User: A tryptophan sits in the tail of this target, a DUF1320 domain-containing protein from Pseudoalteromonas. What does a 93-residue minibinder meet there?

Target: MFVSTSHTINTIGMHLLVQFAQGRFNSDSYATEEDLTTALLQSPTTELQQQIYDWFSTAKTNVDALIFGYVAKFSLSMDDIEQSLLPGLAADLMRYELCTNDADEGISKRRDNAIKQLEKIDKGVIQLKSSTPKLSSKTIKTIKPASQFNWSGY

Starting binder: GSSAEEILFEYKFKKHLKELKIFMIVFSKYRSEEVGKFLEKAYKELIKQKSLKEAIRVVKKYYKETEKKQGGEREALLNFLDMMAWFLEENFQ

Backbone model:
Amino acid sequence: MFVSTSHTINTIGMHLLVQFAQGRFNSDSYATEEDLTTALLQSPTTELQQQIYDWFSTAKTNVDALIFGYVAKFSLSMDDIEQSLLPGLAADLMRYELCTNDADEGISKRRDNAIKQLEKIDKGVIQLKSSTPKLSSKTIKTIKPASQFNWSGY
Amino acid sequence: GSSAEEILFEYKFKKHLKELKIFMIVFSKYRSEEVGKFLEKAYKELIKQKSLKEAIRVVKKYYKETEKKQGGEREALLNFLDMMAWFLEENFQ
Repeated sequence: MFVSTSHTINTIGMHLLVQFAQGRFNSDSYATEEDLTTALLQSPTTELQQQIYDWFSTAKTNVDALIFGYVAKFSLSMDDIEQSLLPGLAADLMRYELCTNDADEGISKRRDNAIKQLEKIDKGVIQLKSSTPKLSSKTIKTIKPASQFNWSGY
Repeated sequence: GSSAEEILFEYKFKKHLKELKIFMIVFSKYRSEEVGKFLEKAYKELIKQKSLKEAIRVVKKYYKETEKKQGGEREALLNFLDMMAWFLEENFQ
């Protein structure tokens, strides 16, 4: 929901992700950039690639669940989420979650700041609505969802 | 034998079922018991599907049912079901 696999890779960087994956799995093989690309952006086909996929998916589940725990009461649309600070907070939380054994001070501070911002959102100090459509009382006649899935073709 | 697409979907879908269930449980805490039962029924149907297209058709079915409803939870439930469809498409193509 909040975590995007491609956004996470782009934000963290593939080289750092490969580094995070090393020595983490019950395997004699070293993880390569090709292993991460195959596992996360295509289809895991080897045991190592399945372990990489499972590792990343578990982190994604934990981060998505954490964020949703703070914001589920707001009934956000996908556009509200995409226009908010939540995707950036998700990336910071993913970086921490994926590097659990050797988080440096910078990664830990980004996590702490993300949690503080989520607490402010929960309390109403920070508002999550996308930038309000240029407000005009005279144009309230037509109200559309901020984002809508394209159901055609299904 | 299953197609390569069906095998990939089943593997990925099983890995994301926990997240889907957590989202439905957390969302339901802020809603009526009726919404909780509605989403549980949707989840039970959703876990049986073998392709992305079939899974999204299940979400579409419950979205269309929700469009016919009245009351204050209608828009929140429509937003949640829309989000579920985006989640499925993003994670499975």

Expert: Target W151 lies between F149 and Y154, facing binder helices 3 and 4. Binder helix 1 runs along a helical surface from target Y53 to F68. All structures and outcomes here are model predictions, so experiments might show different effects.

User: The starting binder is our reference. Its D82, in helix 4, touches target F149 and hydrogen-bonds to its backbone. Does D to Y at position 82 improve the fit?

Expert: No, predicted binding worsens greatly, and no reliable pose emerges. Tyrosine probably crowds the tail and cannot replace the carboxylate's bond.

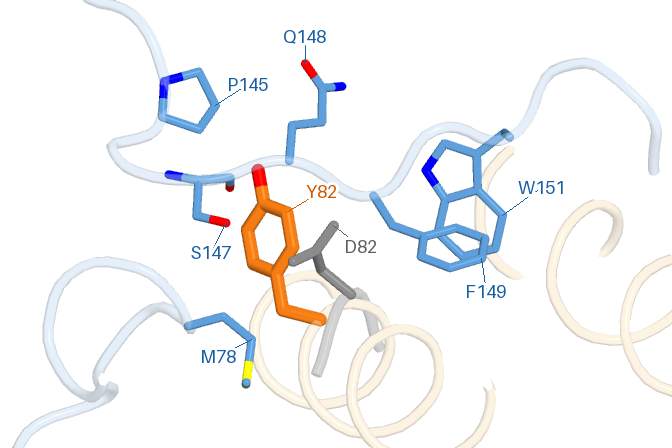
D to Y at binder position 82, overlaid on the reference pose near target S147 and F149, with old side chain gray, new orange and target residues blue. Dashes in these pictures mark polar contacts in a single prediction; the text goes by what most predictions agree on, which may be fewer bonds.

User: Are E to D at 19, I to V at 56 and K to L at 60 harmful or helpful? Binder E19 bonds to target K60 and T61, close to like-charged D64. In helix 3, I56 contacts all three tail aromatics, while binder K60 touches W151 and bonds to Y154's backbone.

Expert: Very harmful, by prediction. With no dependable pose, lost reach and tail contacts are plausible causes, but inseparable.

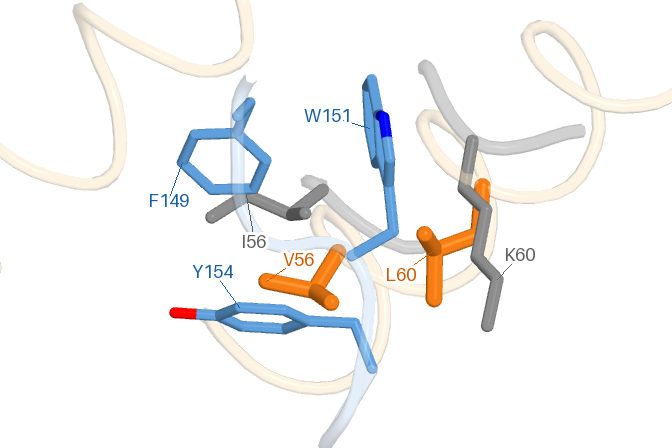
I to V at 56 and K to L at 60, overlaid near target F149, W151 and Y154.

User: Do K to H at 15 and W to F at 86 give better affinity? Binder K15 forms a salt bridge with target D54, and W86 rests against M78, Q148 and F149.

Expert: Yes, far better predicted affinity, making this the reference. H15 hydrogen-bonds to D54 and adds contacts with target Y53 and S57, while F86 keeps tryptophan's partners. Both rings may fit more snugly, though neither earns separate credit.

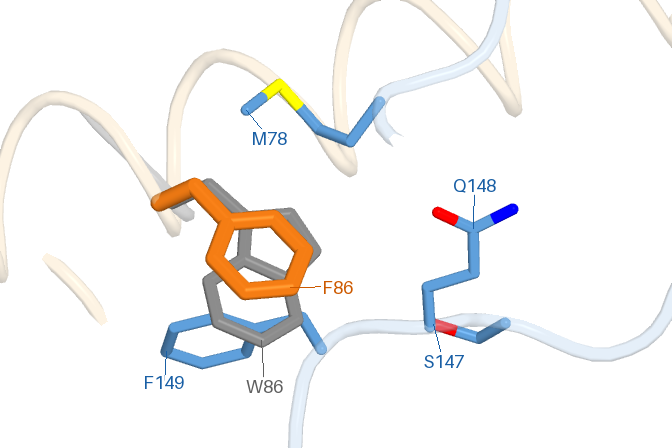
W to F at 86, beside target M78, Q148 and F149.

User: How would you categorise E to D at 75? This helix 4 residue only grazes target P145.

Expert: Affinity-neutral in the model, so the reference stands. D75 makes no lasting contact, and there was probably little to lose.

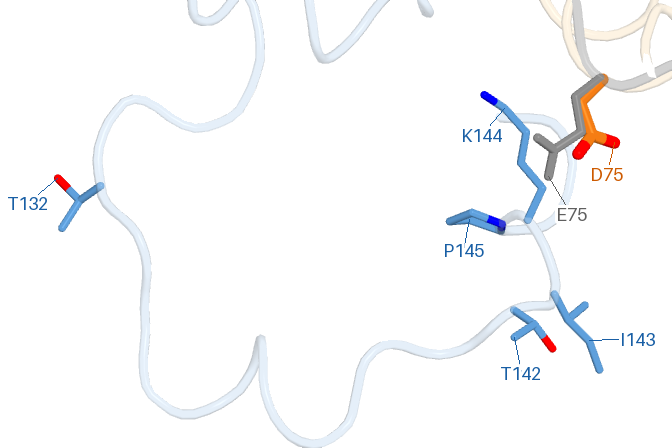
E to D at 75, near target K144 and P145.

User: Rate Y to E at 11, H to Y at 15 and E to Y at 67. Binder Y11 bonds to target Q50 and D54 and touches Y53. H15 meets Y53, D54 and S57, while E67 has no steady partner.

Expert: Most likely strongly negative, with no credible pose predicted. Replacing a ring with an acid near D54 is one suspect.

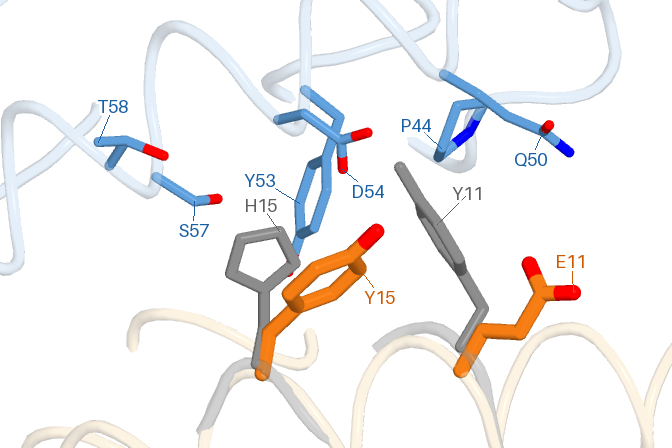
Y to E at 11 and H to Y at 15, overlaid near target Q50, Y53 and D54.

User: Do R to L at 31 and N to E at 91 improve complementarity? The binder's loop residue R31 bonds to target S75 and A72's backbone. N91 brushes target Y53 and K60.

Expert: No, computed binding falls sharply and the pose is uncertain. Leucine cannot make arginine's side-chain bonds, though E91 may contribute.

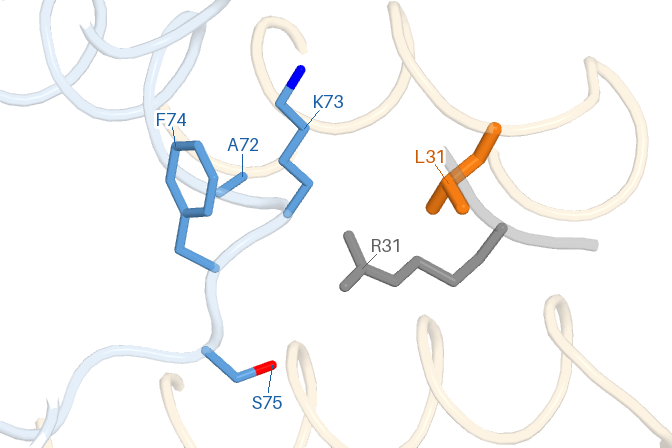
R to L at 31, near target A72 and S75.

User: Do F to E at 23, K to F at 53 and D to L at 82 help or harm? Binder F23 touches target M1, D64 and F68, and K53 touches Y154. D82 now bonds to S147 and the backbone of Q148 and F149.

Expert: They are predicted to harm greatly, leaving no trustworthy pose. E23 would bring charge to a largely greasy patch, and L82 would forfeit hydrogen bonds.

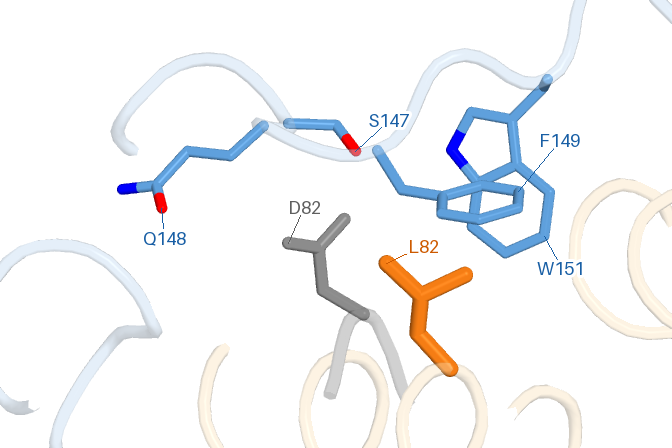
D to L at 82, overlaid near target S147, Q148 and F149.

User: Is affinity better with R to K at 31, L to W at 78 and L to I at 81? Binder R31 bonds to target A72 and S75, L78 has no steady partner, and L81 skims W151.

Expert: No, expected affinity is much poorer, without a convincing pose. Lysine may not reproduce arginine's bonds, or the other mutations may disturb helix 4.

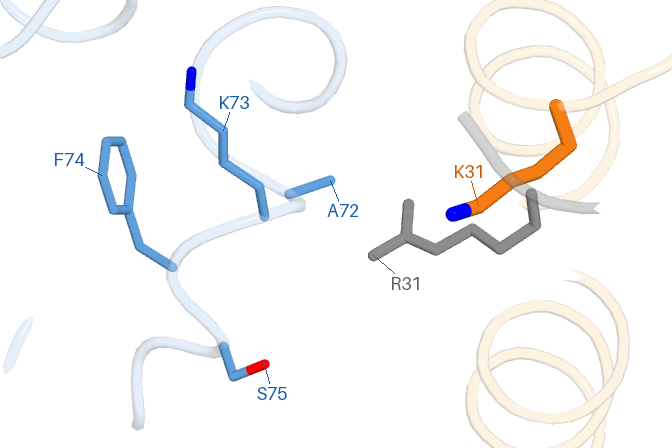
R to K at 31, near target A72 and S75.

User: Categorise F to W at 27 with F to M at 86. Binder F27 leans on target F68, and F86 on M78, Q148 and F149.

Expert: Strongly affinity-reducing, as modelled. Both keep their partners, but binder N79 loses target S75 and L76, and binder F80 loses F68. The altered shapes may unsettle helix 4.

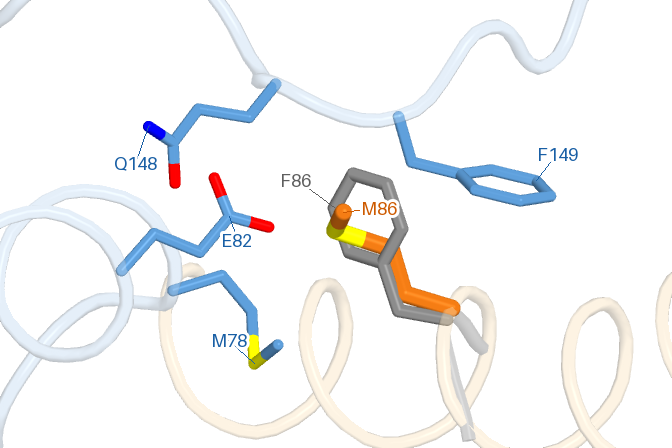
F to M at 86, beside target M78, Q148 and F149.

User: How does V to I at 26 rate? This helix 1 valine touches target F68.

Expert: Positive, most likely, and the predicted gain makes it the reference. I26 keeps F68 and reaches target A65, its extra carbon apparently filling a small hydrophobic gap.

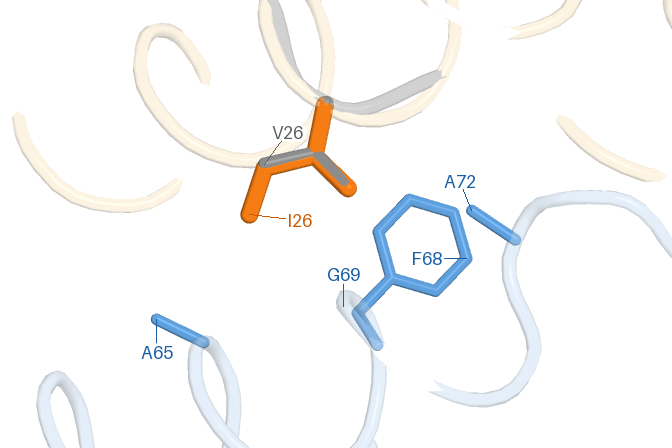
V to I at 26, beside target A65 and F68.

User: Does A to F at 85 improve the fit? Binder A85 nestles against target F149 and W151.

Expert: No, modelled binding is far worse. The pose shifts, F85 has no stable contact, and binder I56 loses F149. The ring seems too large for this space.

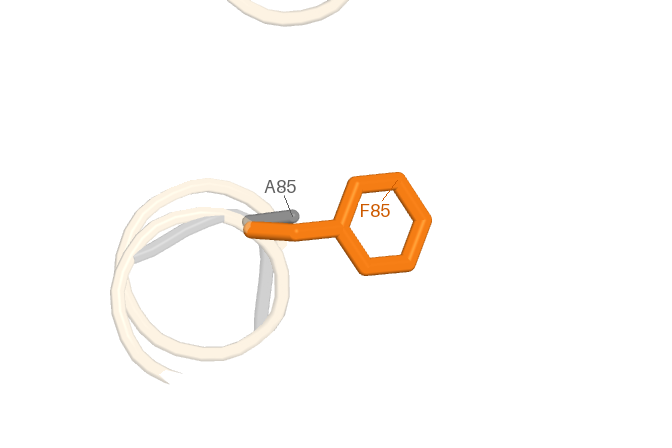
A to F at 85, with the old binder overlaid on the new pose and no target residue close enough to draw.

User: Is F to L at 23 harmful or helpful? Binder F23 contacts target M1, D64 and F68.

Expert: Harmful, the prediction says. L23 retains only F68, the binder shifts, and its Y11 loses bonds to target Q50 and D54. In this setting, leucine may fill the space less well.

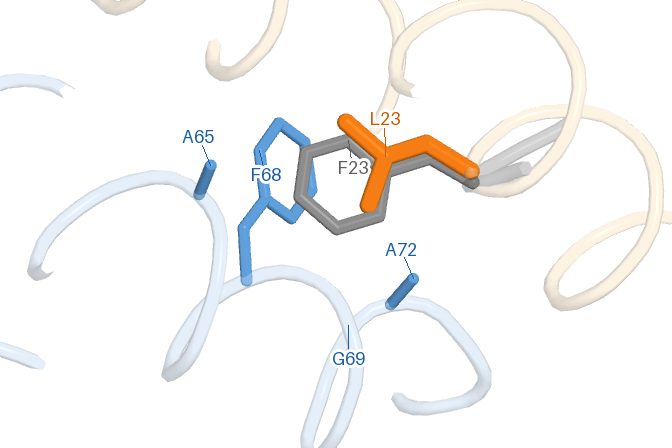
F to L at 23 near target A65 and F68, with the old binder overlaid on the new pose.

User: Do A to H at 76, D to E at 82 and N to E at 91 raise affinity? Binder A76 and N91 graze target S75 and K60 respectively, and D82 bonds to S147, Q148 and F149.

Expert: No, predicted affinity is far poorer. H76 still only grazes S75, and E91 gains a salt bridge with target K60. However, E82 loses S147 and binder Y11 loses its bonds, so the cost may be spread across the interface.

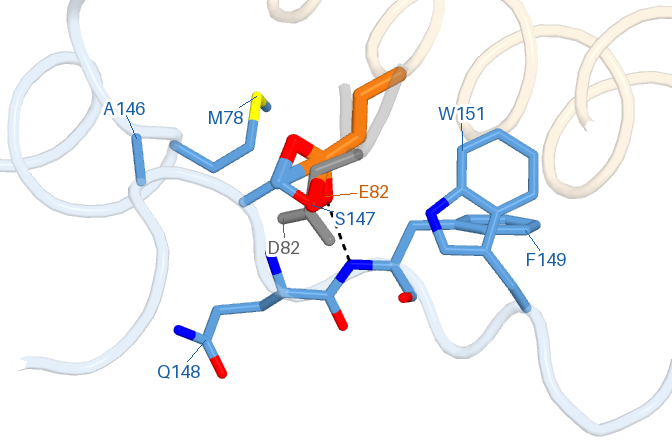
D to E at 82, near target S147, Q148 and F149.

User: How would you classify D to E at 82 alone, starting from those same bonds?

Expert: Affinity-neutral by prediction, so the reference stays. E82 preserves the bonds, suggesting either acid serves. The previous loss therefore probably involves H76, E91 or the combination.

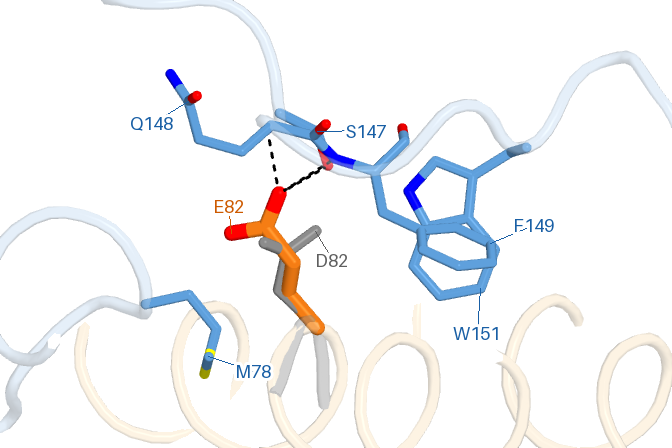
D to E at 82, beside target S147, Q148 and F149.

User: Rate K to F at 12. Binder K12 lies against target Y53.

Expert: Most likely very negative, with no well-defined pose computed. A rigid ring may not fit where flexible lysine does, but the contacts leave this unexplained.

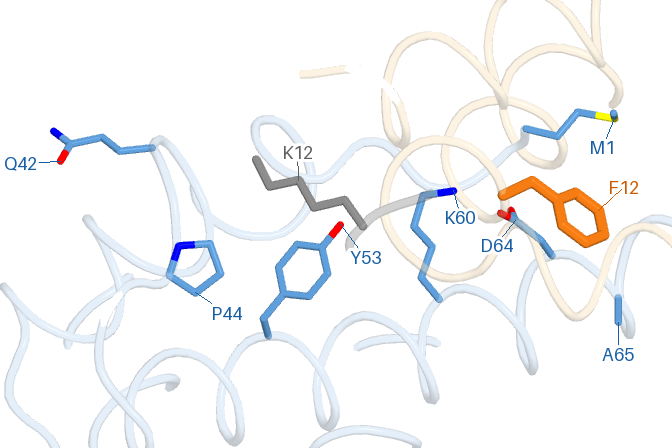
K to F at 12, overlaid near target Q42, P44 and Y53.

User: Do L to I at 52, A to N at 85 and F to V at 87 improve complementarity? Binder L52 brushes target Y154, A85 meets F149 and W151, and F87 grazes M1 and K60.

Expert: No, predicted binding drops steeply and no firm pose appears. Asparagine may be too large and polar for 85, though the others could disrupt the binder's own packing.

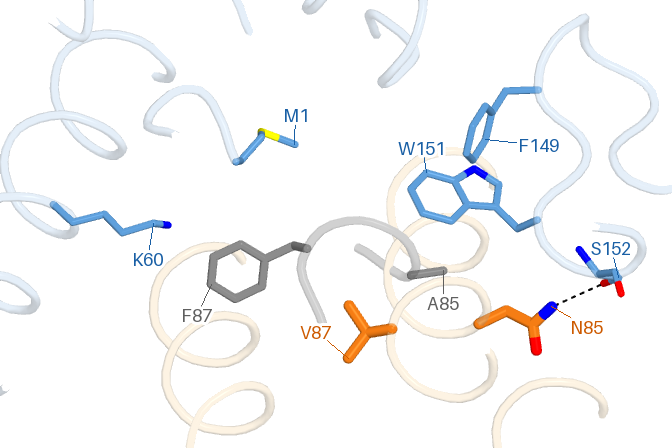
A to N at 85 and F to V at 87, near target M1, F149 and W151.

User: Are H to E at 16, E to T at 19 and F to L at 23 helpful or harmful? Binder H16 bonds to target Y53, E19 bonds to K60 and T61 beside D64, and F23 touches M1, D64 and F68.

Expert: Helpful in the model, giving a new reference. E16 scarcely reaches Y53, T19 keeps the T61 bond, and L23 touches M1 and F68. Binder N91 gains a bond to target K60. Removing the charge beside D64 may outweigh the lost salt bridge. Since L23 alone fares worse, the gain seems to need one or both companions.

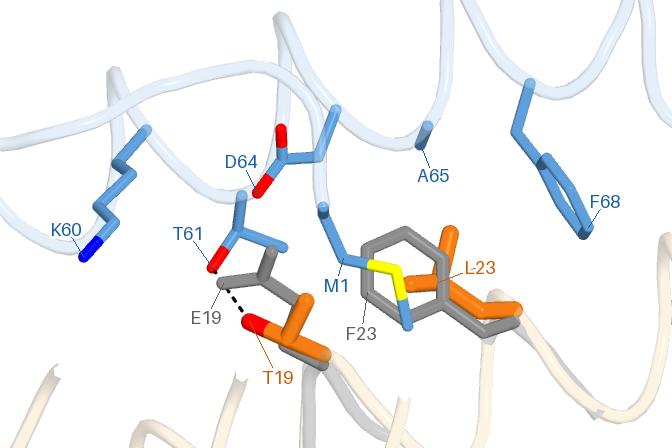
E to T at 19 and F to L at 23, near target T61, D64 and F68.

User: Do H to N at 15 and L to Y at 23 give better affinity? Binder H15 contacts target Y53, D54 and S57, and L23 contacts M1 and F68.

Expert: No, computed affinity is much poorer. Y23 adds a bond to D64, but N15 holds no steady contact, and binder L8 and Y11 lose target S43 and Q50. That end of helix 1 appears to loosen.

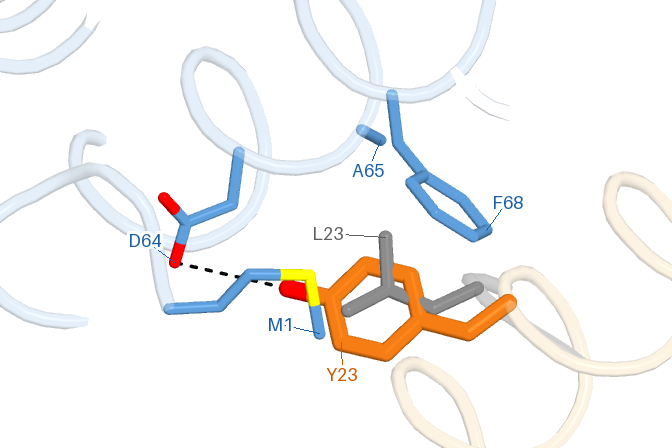
L to Y at 23, beside target M1, D64 and F68.

User: Which design is best overall?

Expert: The one carrying H15, E16, T19, L23, I26 and F86, predicted to bind far better than the start.

Final binder: GSSAEEILFEYKFKHELKTLKILMIIFSKYRSEEVGKFLEKAYKELIKQKSLKEAIRVVKKYYKETEKKQGGEREALLNFLDMMAFFLEENFQ

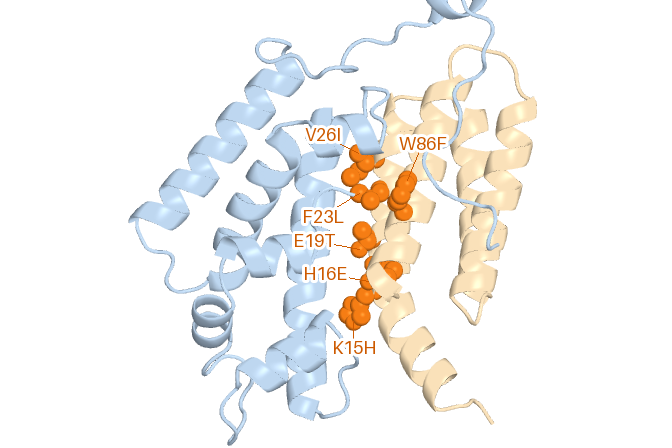
The final complex, with target pale blue, binder pale orange and changed side chains as orange spheres.

User: What does this target want from a binder?

Expert: The predictions favor binder Y11 and H15 against target Y53 and D54, with flexible K12 alongside and small, polar T19 at T61. Target F68 suits hydrophobic I26, F27 and L23, the last only in company with E16 and T19. Binder R31 supplies a bond to target A72.

At the target's aromatic tail, they favor binder I56 and K60, an acid at 82, tiny A85 and phenylalanine at 86. They disfavor bulky rings at 12, 82 and 85, and new polar bonds that come at the expense of helix 1's existing contacts.